# Mutating a helical minibinder against an ArnR1-like protein

The surface covered by the binder was largely helical, with aromatic and aliphatic side chains interspersed among polar ones, and extended into a C-terminal tail. It belonged to an ArnR1-like winged helix-turn-helix domain-containing protein from Nitrososphaerota.

Target sequence: MEGGLKMPNNNRTHISIIADILDTARQYSYEGYDEGAPVTHLIRKANVPHRRLSSIVSELKAYGLLSEAPDSKYRISEKGMEFLNSYNQFKGFAESFGLKV

Starting binder, 85 residues in length: NEEKLEKEEFAELLEEFFEIALELLFEKGKGKGKVDEDYKKFLELTDKAANQFEELAKKKGGDAEELKKEMKDIFDKFIKFLIKN

Co-folded model of the target and the binder:
Amino acid sequence: MEGGLKMPNNNRTHISIIADILDTARQYSYEGYDEGAPVTHLIRKANVPHRRLSSIVSELKAYGLLSEAPDSKYRISEKGMEFLNSYNQFKGFAESFGLKV
Amino acid sequence: NEEKLEKEEFAELLEEFFEIALELLFEKGKGKGKVDEDYKKFLELTDKAANQFEELAKKKGGDAEELKKEMKDIFDKFIKFLIKN
């Protein structure tokens, strides 16, 4: 119908932005990725201004959900994996009832 | 309409739950030692979210009590993991 139209005007919650950041870092922990996610990829996937991303990343490091690797790269921690898994389980559960999280 | 407003309220409770989870992680990182108090906050929010979810599930015609229990089990396991670590 309206092929290709995307509505980028989402009013995303703080938690959903955190989940996107953690998920991106997890993807770079995939087989063959030792070094972590570059900050430029976090910015692109999170789709927030650089200043906001820097603030969130600093908080996630303080929470122990991310750890910094050389060259401004970031790896998801074990706590970050559990946080992300729990968020995704609940999000999937809520979405099965038509709820948007 | 009311259905949309109910969905937004549930999303807000979920956001509050995970924000308190972040606060717990931050407090443990600072060594403040208010884990029991934060655990009680998690239990209260879990009950609130479960009750609101139960009300939404009743409108879907499912077994609302069983779904409420399932959601609380997910949150309880998550909270215990955060407190232990």
């Amino acid at each position: 119908m309206e092929g290709g139209l995307k509505m980028p005007n989402n009013n995303r919650t703080h938690i959903s932005i955190i989940a996107d950041i953690l998920d991106t870092a997890r993807q770079y922990s995939y087989e063959g990725y030792d070094e972590g996610a570059p900050v430029t990829h976090l910015i692109r996937k999170a789709n927030v201004p650089h200043r906001r991303l820097s603030s969130i990343v600093s908080e996630l490091k303080a929470y122990g959900l991310l750890s910094e690797a050389p060259d401004s790269k970031y790896r998801i921690s074990e706590k970050g994996m559990e946080f992300l898994n729990s968020y995704n389980q609940f999000k999937g559960f809520a979405e099965s009832f038509g709820l948007k999280v | 309409n009311e259905e949309k407003l109910e969905k937004e309220e549930f999303a807000e409770l979920l956001e509050e739950f995970f924000e308190i989870a972040l606060e717990l992680l931050f407090e443990k990182g600072k060594g403040k030692g208010k884990v029991d108090e934060d655990y009680k906050k998690f239990l209260e929010l879990t009950d609130k979210a479960a009750n609101q979810f139960e009300e939404l599930a009743k409108k879907k015609g499912g077994d609302a009590e069983e779904l409420k229990k399932e959601m609380k089990d997910i949150f309880d396991k998550f909270i215990k993991f955060l407190i232990k670590n």

Each design was made from the best one so far, called the parent, and compared with it. All structures and outcomes here were predicted computationally and, though plausible, have not been checked by experiment.

## 1. E19M

Glu19, in binder helix 1, lay against target Ile15. Replacing it with methionine left computed binding essentially unchanged, and the parent was kept. Met19 also reached target His14, but neither this nor new contacts elsewhere brought a clear benefit.

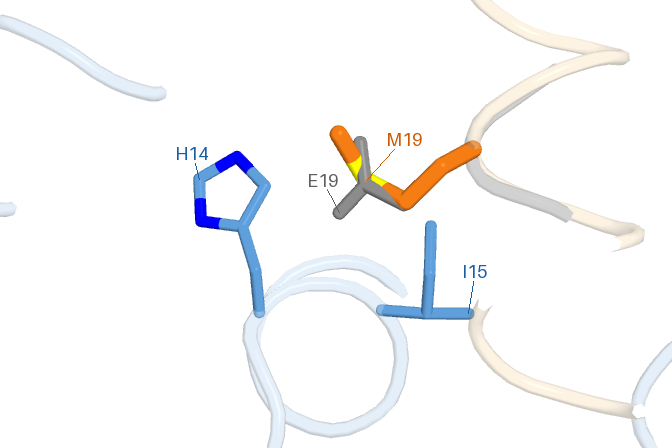
E19M beside target His14 and Ile15, with the old side chain gray, the new one orange and target residues blue. Each close-up shows one of several predicted models, with close polar atoms joined by dashes; the text counts only contacts that most of the models share.

## 2. L25F, L56A, M71D and F78M

Binder Leu25 touched target Tyr63 and Leu65, Leu56 touched target Leu99, Met71 met target Phe90 and Phe93, and Phe78 met target Phe83 and Ser86. Computed binding went down. The binder could not be placed reliably, perhaps because hydrophobic packing had been disturbed on all three helices.

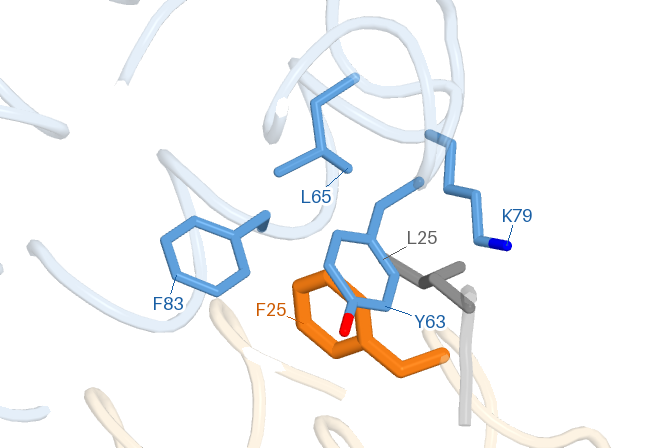
L25F with target Tyr63, Leu65, Lys79 and Phe83.

## 3. A21R

Ala21 of binder helix 1 had no consistent contact with the target. With arginine there, computed binding fell. No dependable complex emerged; a long, charged side chain may have crowded the neighbouring hydrophobic contacts.

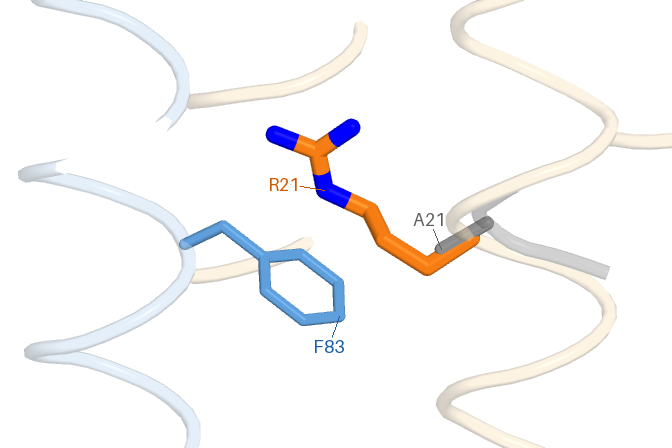
A21R near target Phe83.

## 4. F81E

In binder helix 3, Phe81 rested on target Glu82. Glutamate lowered computed binding. The binding mode became uncertain, plausibly because an acid now faced another acid.

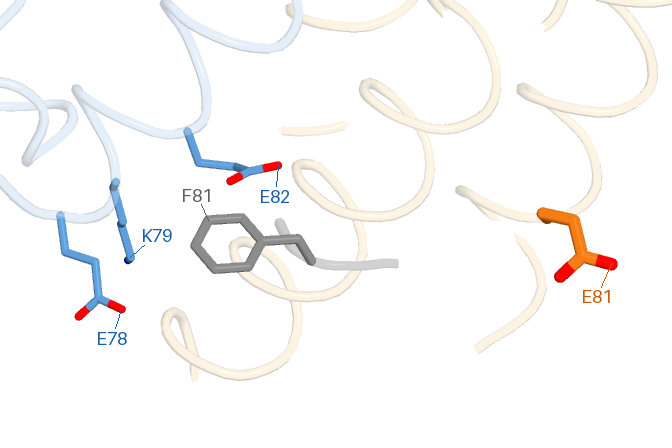
F81E, overlaid on the parent's pose, with target Glu78, Lys79 and Glu82.

## 5. K7E, A11E, F26K and A49M

Binder Lys7 hydrogen-bonded to the backbone of target Gly98 and touched Leu99. Also in helix 1, Ala11 grazed target Lys100 and Phe26 met target Tyr63, while Ala49 in helix 2 had no stable partner. Computed binding went up, and this design became the parent.

Glu7 lost the hydrogen bond but kept target Leu99, Glu11 reached target Val101, Lys26 stayed on target Tyr63, and Met49 remained unengaged. Binder Phe10 and Ile74 gained target Ala94 and Gln89, respectively. The new acids may have suited nearby target Lys100, although no mutation was tested alone.

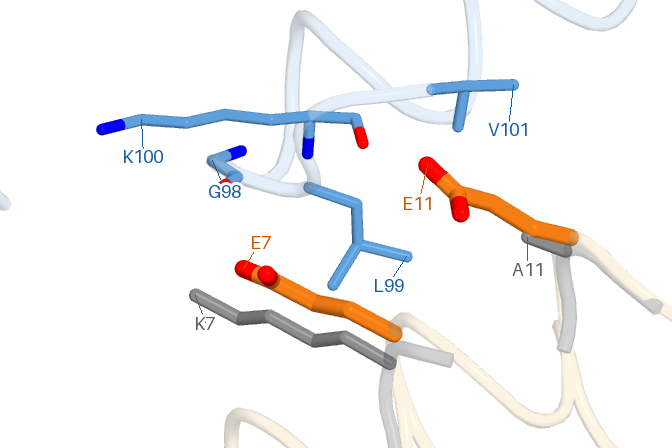
K7E and A11E with target Gly98, Leu99, Lys100 and Val101.

## 6. E11D and L22S

Along binder helix 1, Glu11 contacted target Val101, and Leu22 lay against target Tyr63 and Phe83. Shortening both sent computed binding sharply down. The complex was poorly defined. Serine probably covered the aromatic patch inadequately, though the aspartate may also have contributed.

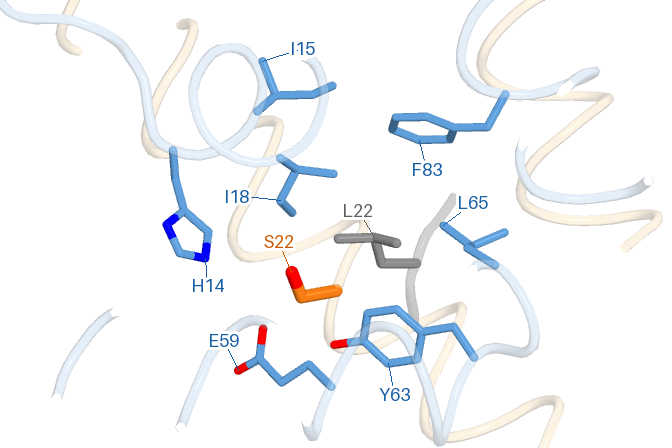
L22S with target His14, Ile15, Ile18, Glu59, Tyr63, Leu65 and Phe83.

## 7. L67F

Leu67 of binder helix 3 touched target Phe97. Computed binding held about level with phenylalanine, so the parent stayed. The ring also reached target Phe93, but leucine apparently sufficed.

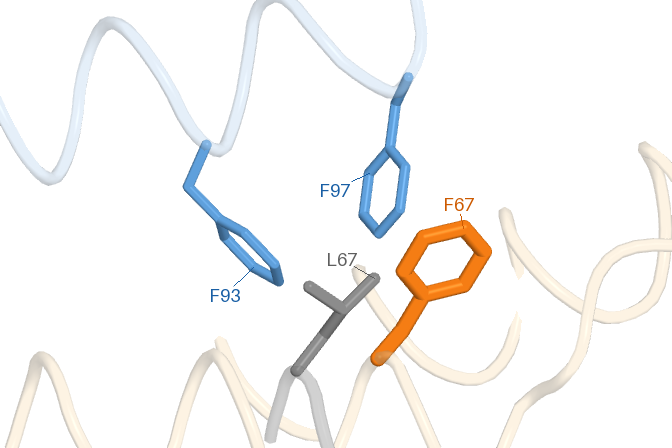
L67F beside target Phe93 and Phe97.

## 8. F18K, L22R, F53L and F78L

Binder Phe18 nestled among target Ile15, Phe83, Ser86, Tyr87 and Phe90. Binder Leu22 and Phe78 shared target Phe83, while Phe53 met target Phe93 and Phe97. A large fall in computed binding followed. No reliable arrangement was found, probably because charges entered a hydrophobic interface as aromatic rings left it.

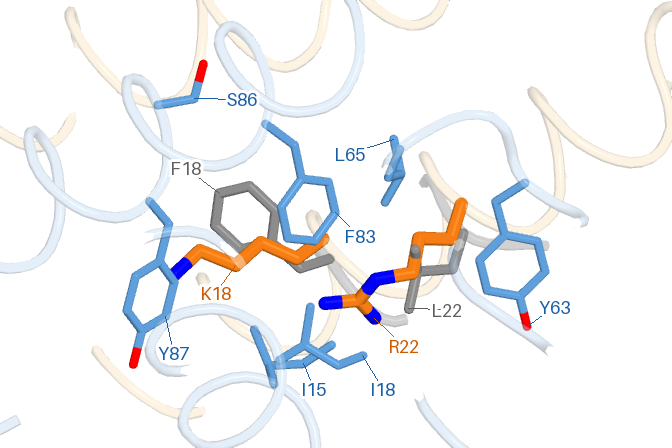
F18K and L22R, overlaid on the parent's pose, with target Ile15, Tyr63, Phe83, Tyr87 and neighbours.

## 9. F18Y

This mutation added a hydroxyl to binder Phe18, in the same site between target Ile15 and the helix bearing Phe83 and Phe90. Computed binding went down. Tyr18 lost target Phe83 and Ser86, and binder Glu15 lost its hydrogen bond to the backbone of target Ile15. The hydroxyl was probably awkward to bury and shifted the surrounding packing.

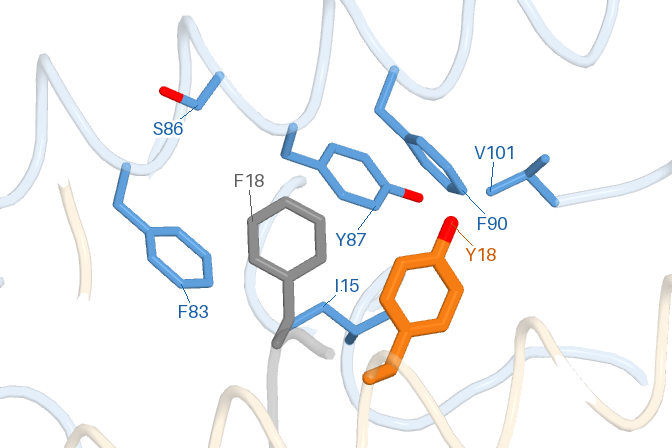
F18Y with target Ile15, Phe83, Ser86, Tyr87, Phe90 and Val101.

## 10. F78W

Phe78 of binder helix 3 sat against target Phe83 and Ser86. Tryptophan drove computed binding far down. The binder had no clear placement, suggesting that the site could not accommodate the larger indole ring.

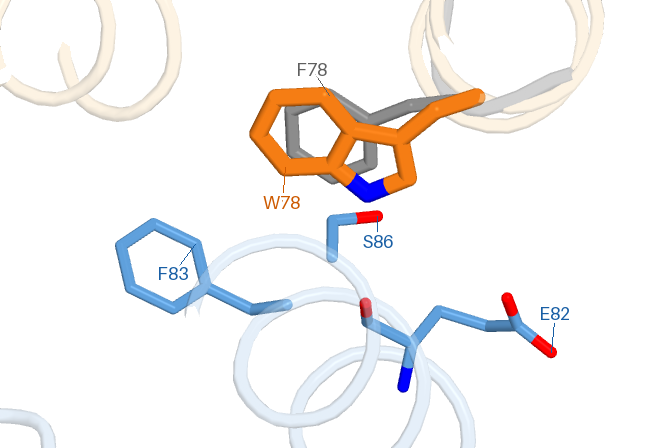
F78W with target Glu82, Phe83 and Ser86.

## 11. L56Y, K60W, F78T and F81R

In binder helix 2, Leu56 touched target Leu99 and Lys60 touched target Phe97. In helix 3, Phe78 met target Phe83 and Ser86, and Phe81 met target Lys79 and Glu82. Computed binding dropped steeply. Without a trustworthy complex the cause stayed open, though losing both helix 3 rings was a candidate.

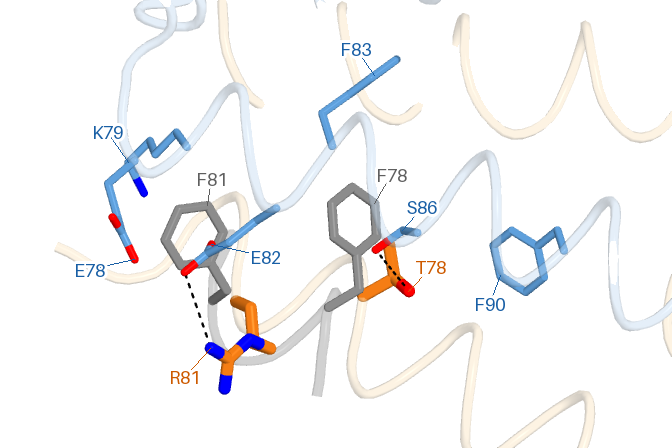
F78T and F81R with target Glu78, Lys79, Glu82, Phe83, Ser86 and Phe90.

## 12. E19M

Binder Glu19, still against target Ile15, was again changed to methionine, now in the background of design 5. Computed binding rose, and the mutation was carried forward. Met19 touched target His14 and Ile15, and binder Leu56 gained target Phe97. A nonpolar chain plausibly suited Ile15, but the same local contacts had brought no gain in design 1, so the benefit apparently depended on context.

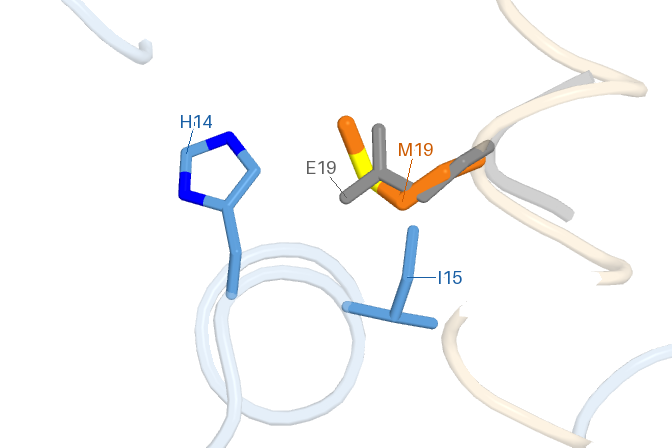
E19M with target His14 and Ile15.

## 13. L22F and F81R

Binder Leu22 contacted target Tyr63 and Phe83, while Phe81 spanned target Lys79, Glu82 and Phe83. Together the mutations brought computed binding down heavily. New contacts could not be assigned; crowding at position 22 or lost hydrophobic packing at 81 could have been responsible.

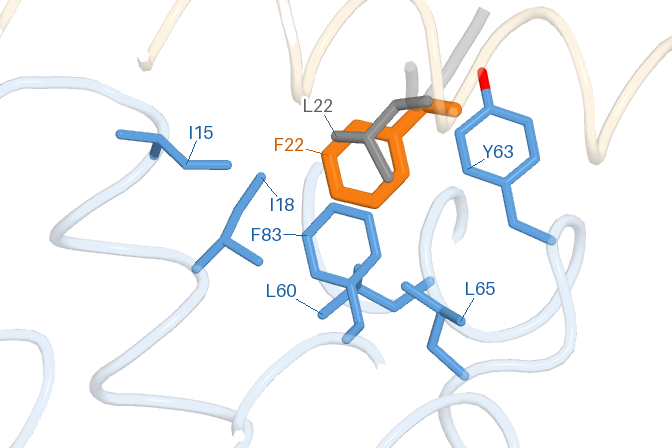
L22F with target Ile15, Ile18, Leu60, Tyr63, Leu65 and Phe83.

## 14. L22M and A57I

Binder Leu22, on target Tyr63 and Phe83, was mutated alongside Ala57, which touched target Phe97 from helix 2. Computed binding declined. Met22 added target Ile18 and Ile57 kept target Phe97, but binder Phe10, Met19 and Phe81 lost target Ala94, Ile15 and Phe83, respectively. The longer or bulkier side chains may have unsettled the wider fit.

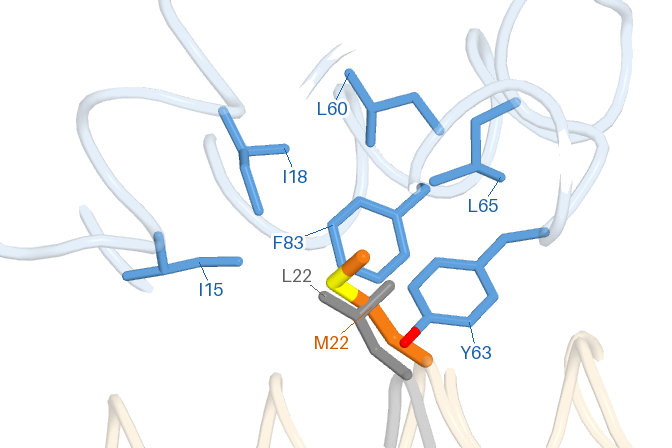
L22M with target Ile15, Ile18, Leu60, Tyr63, Leu65 and Phe83.

## 15. E7R, L22F, F53W and F81Y

Binder Glu7 touched target Leu99 and hydrogen-bonded to the backbone of Lys100. Binder Leu22 and Phe81 both bordered target Phe83, and Phe53 covered target Phe93, Ala94 and Phe97. Computed binding went down markedly. The pose was unresolved, perhaps because three packing residues grew while a charge was reversed near target Lys100.

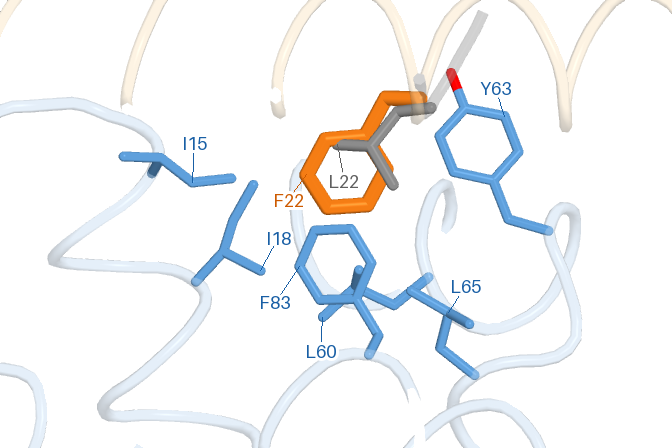
L22F among target Ile15, Ile18, Leu60, Tyr63, Leu65 and Phe83.

## 16. L14F and F81M

Leu14 of binder helix 1 touched target Phe90, and Phe81 lay across target Lys79, Glu82 and Phe83. The pair raised computed binding, giving a new parent. Phe14 reached target Tyr87, Phe90, Lys91 and Val101, while Met81 retained target Glu82 and Phe83. The ring may have filled spare room, offsetting contacts lost by binder Glu7 and Glu15, but its contribution was not isolated.

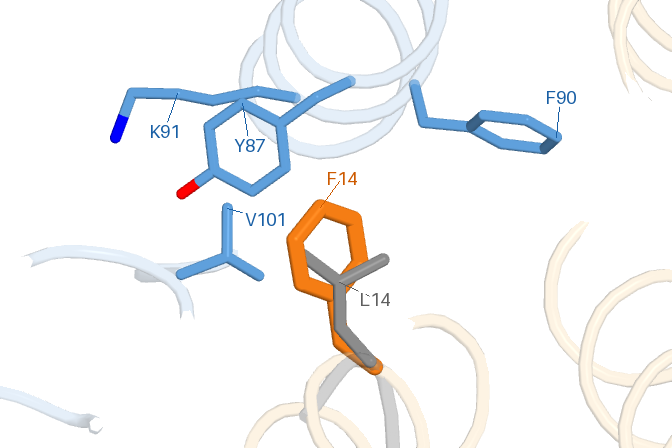
L14F with target Tyr87, Phe90, Lys91 and Val101.

## 17. M71E

Met71 of binder helix 3 leaned on target Phe93. With glutamate, computed binding went up, and the mutation was retained. Glu71 touched the same ring, so the contacts did not explain the gain.

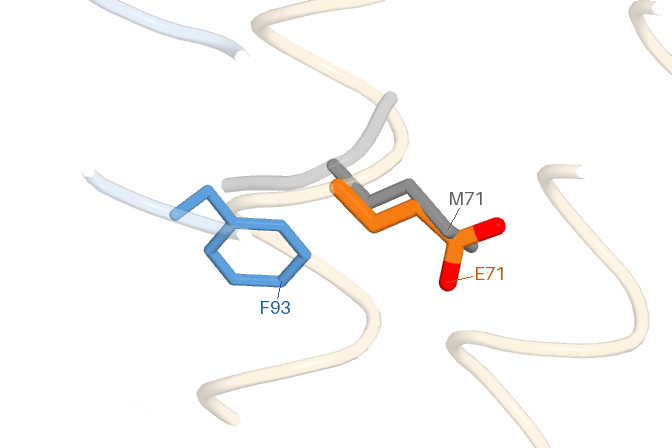
M71E beside target Phe93.

## 18. F53L

From binder helix 2, Phe53 covered target Phe90, Phe93, Ala94 and Phe97. Computed binding fell with leucine. Leu53 kept only target Phe93, which binder Leu67 now also touched. The smaller side chain apparently could not span this aromatic patch.

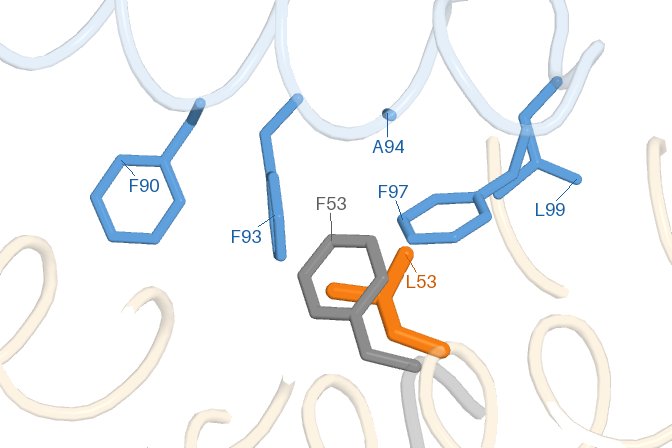
F53L with target Phe90, Phe93, Ala94, Phe97 and Leu99.

## 19. D36P and G62R

Neither Asp36 in binder helix 2 nor Gly62 in the following loop made lasting target contact. Computed binding went down. Arg62 only brushed target Ser96 and Phe97, while binder Lys60 gained a hydrogen bond to the Phe97 backbone. The cost may have lain in the binder's fold, since proline can disrupt helices and glycine eases turns.

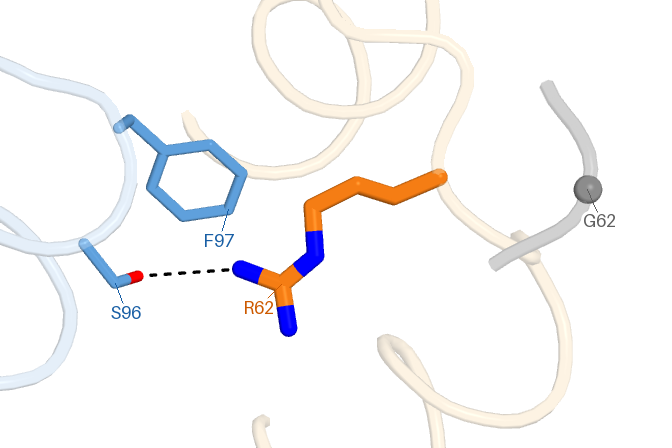
G62R near target Ser96 and Phe97, with the parent overlaid on the new pose.

## What the predictions favored

Design 17 was the best overall, with computed binding far above that of the start. It carried K7E, A11E, L14F, E19M, F26K, A49M, M71E and F81M.

Final sequence: NEEKLEEEEFEELFEEFFMIALELLKEKGKGKGKVDEDYKKFLELTDKMANQFEELAKKKGGDAEELKKEEKDIFDKFIKMLIKN

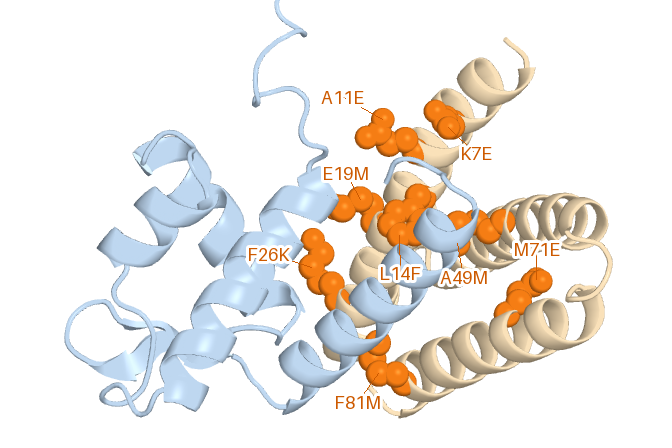
The final complex, with the target pale blue, the binder pale orange and mutated side chains as orange spheres.

The predictions favored a closely fitted hydrophobic face over target Ile15, Tyr63 and the helix from Phe83 to Phe97. On the binder, phenylalanine was preferred to tyrosine at 18, leucine at 53 and tryptophan at 78. Leu22 was best left alone, although it was only ever mutated in combination. Phe14 and Met81 helped as a pair, and Met19 helped in one background.

Around this core, the predictions accommodated charge. Binder Glu71 improved on methionine, and in the final model binder Glu11 and Lys84 formed salt bridges with target Lys100 and Glu82, respectively. The predictions disfavored polar or oversized residues in the core, arginine at binder position 21, glutamate at 81 and, more tentatively, mutations likely to strain the binder's helices or turns.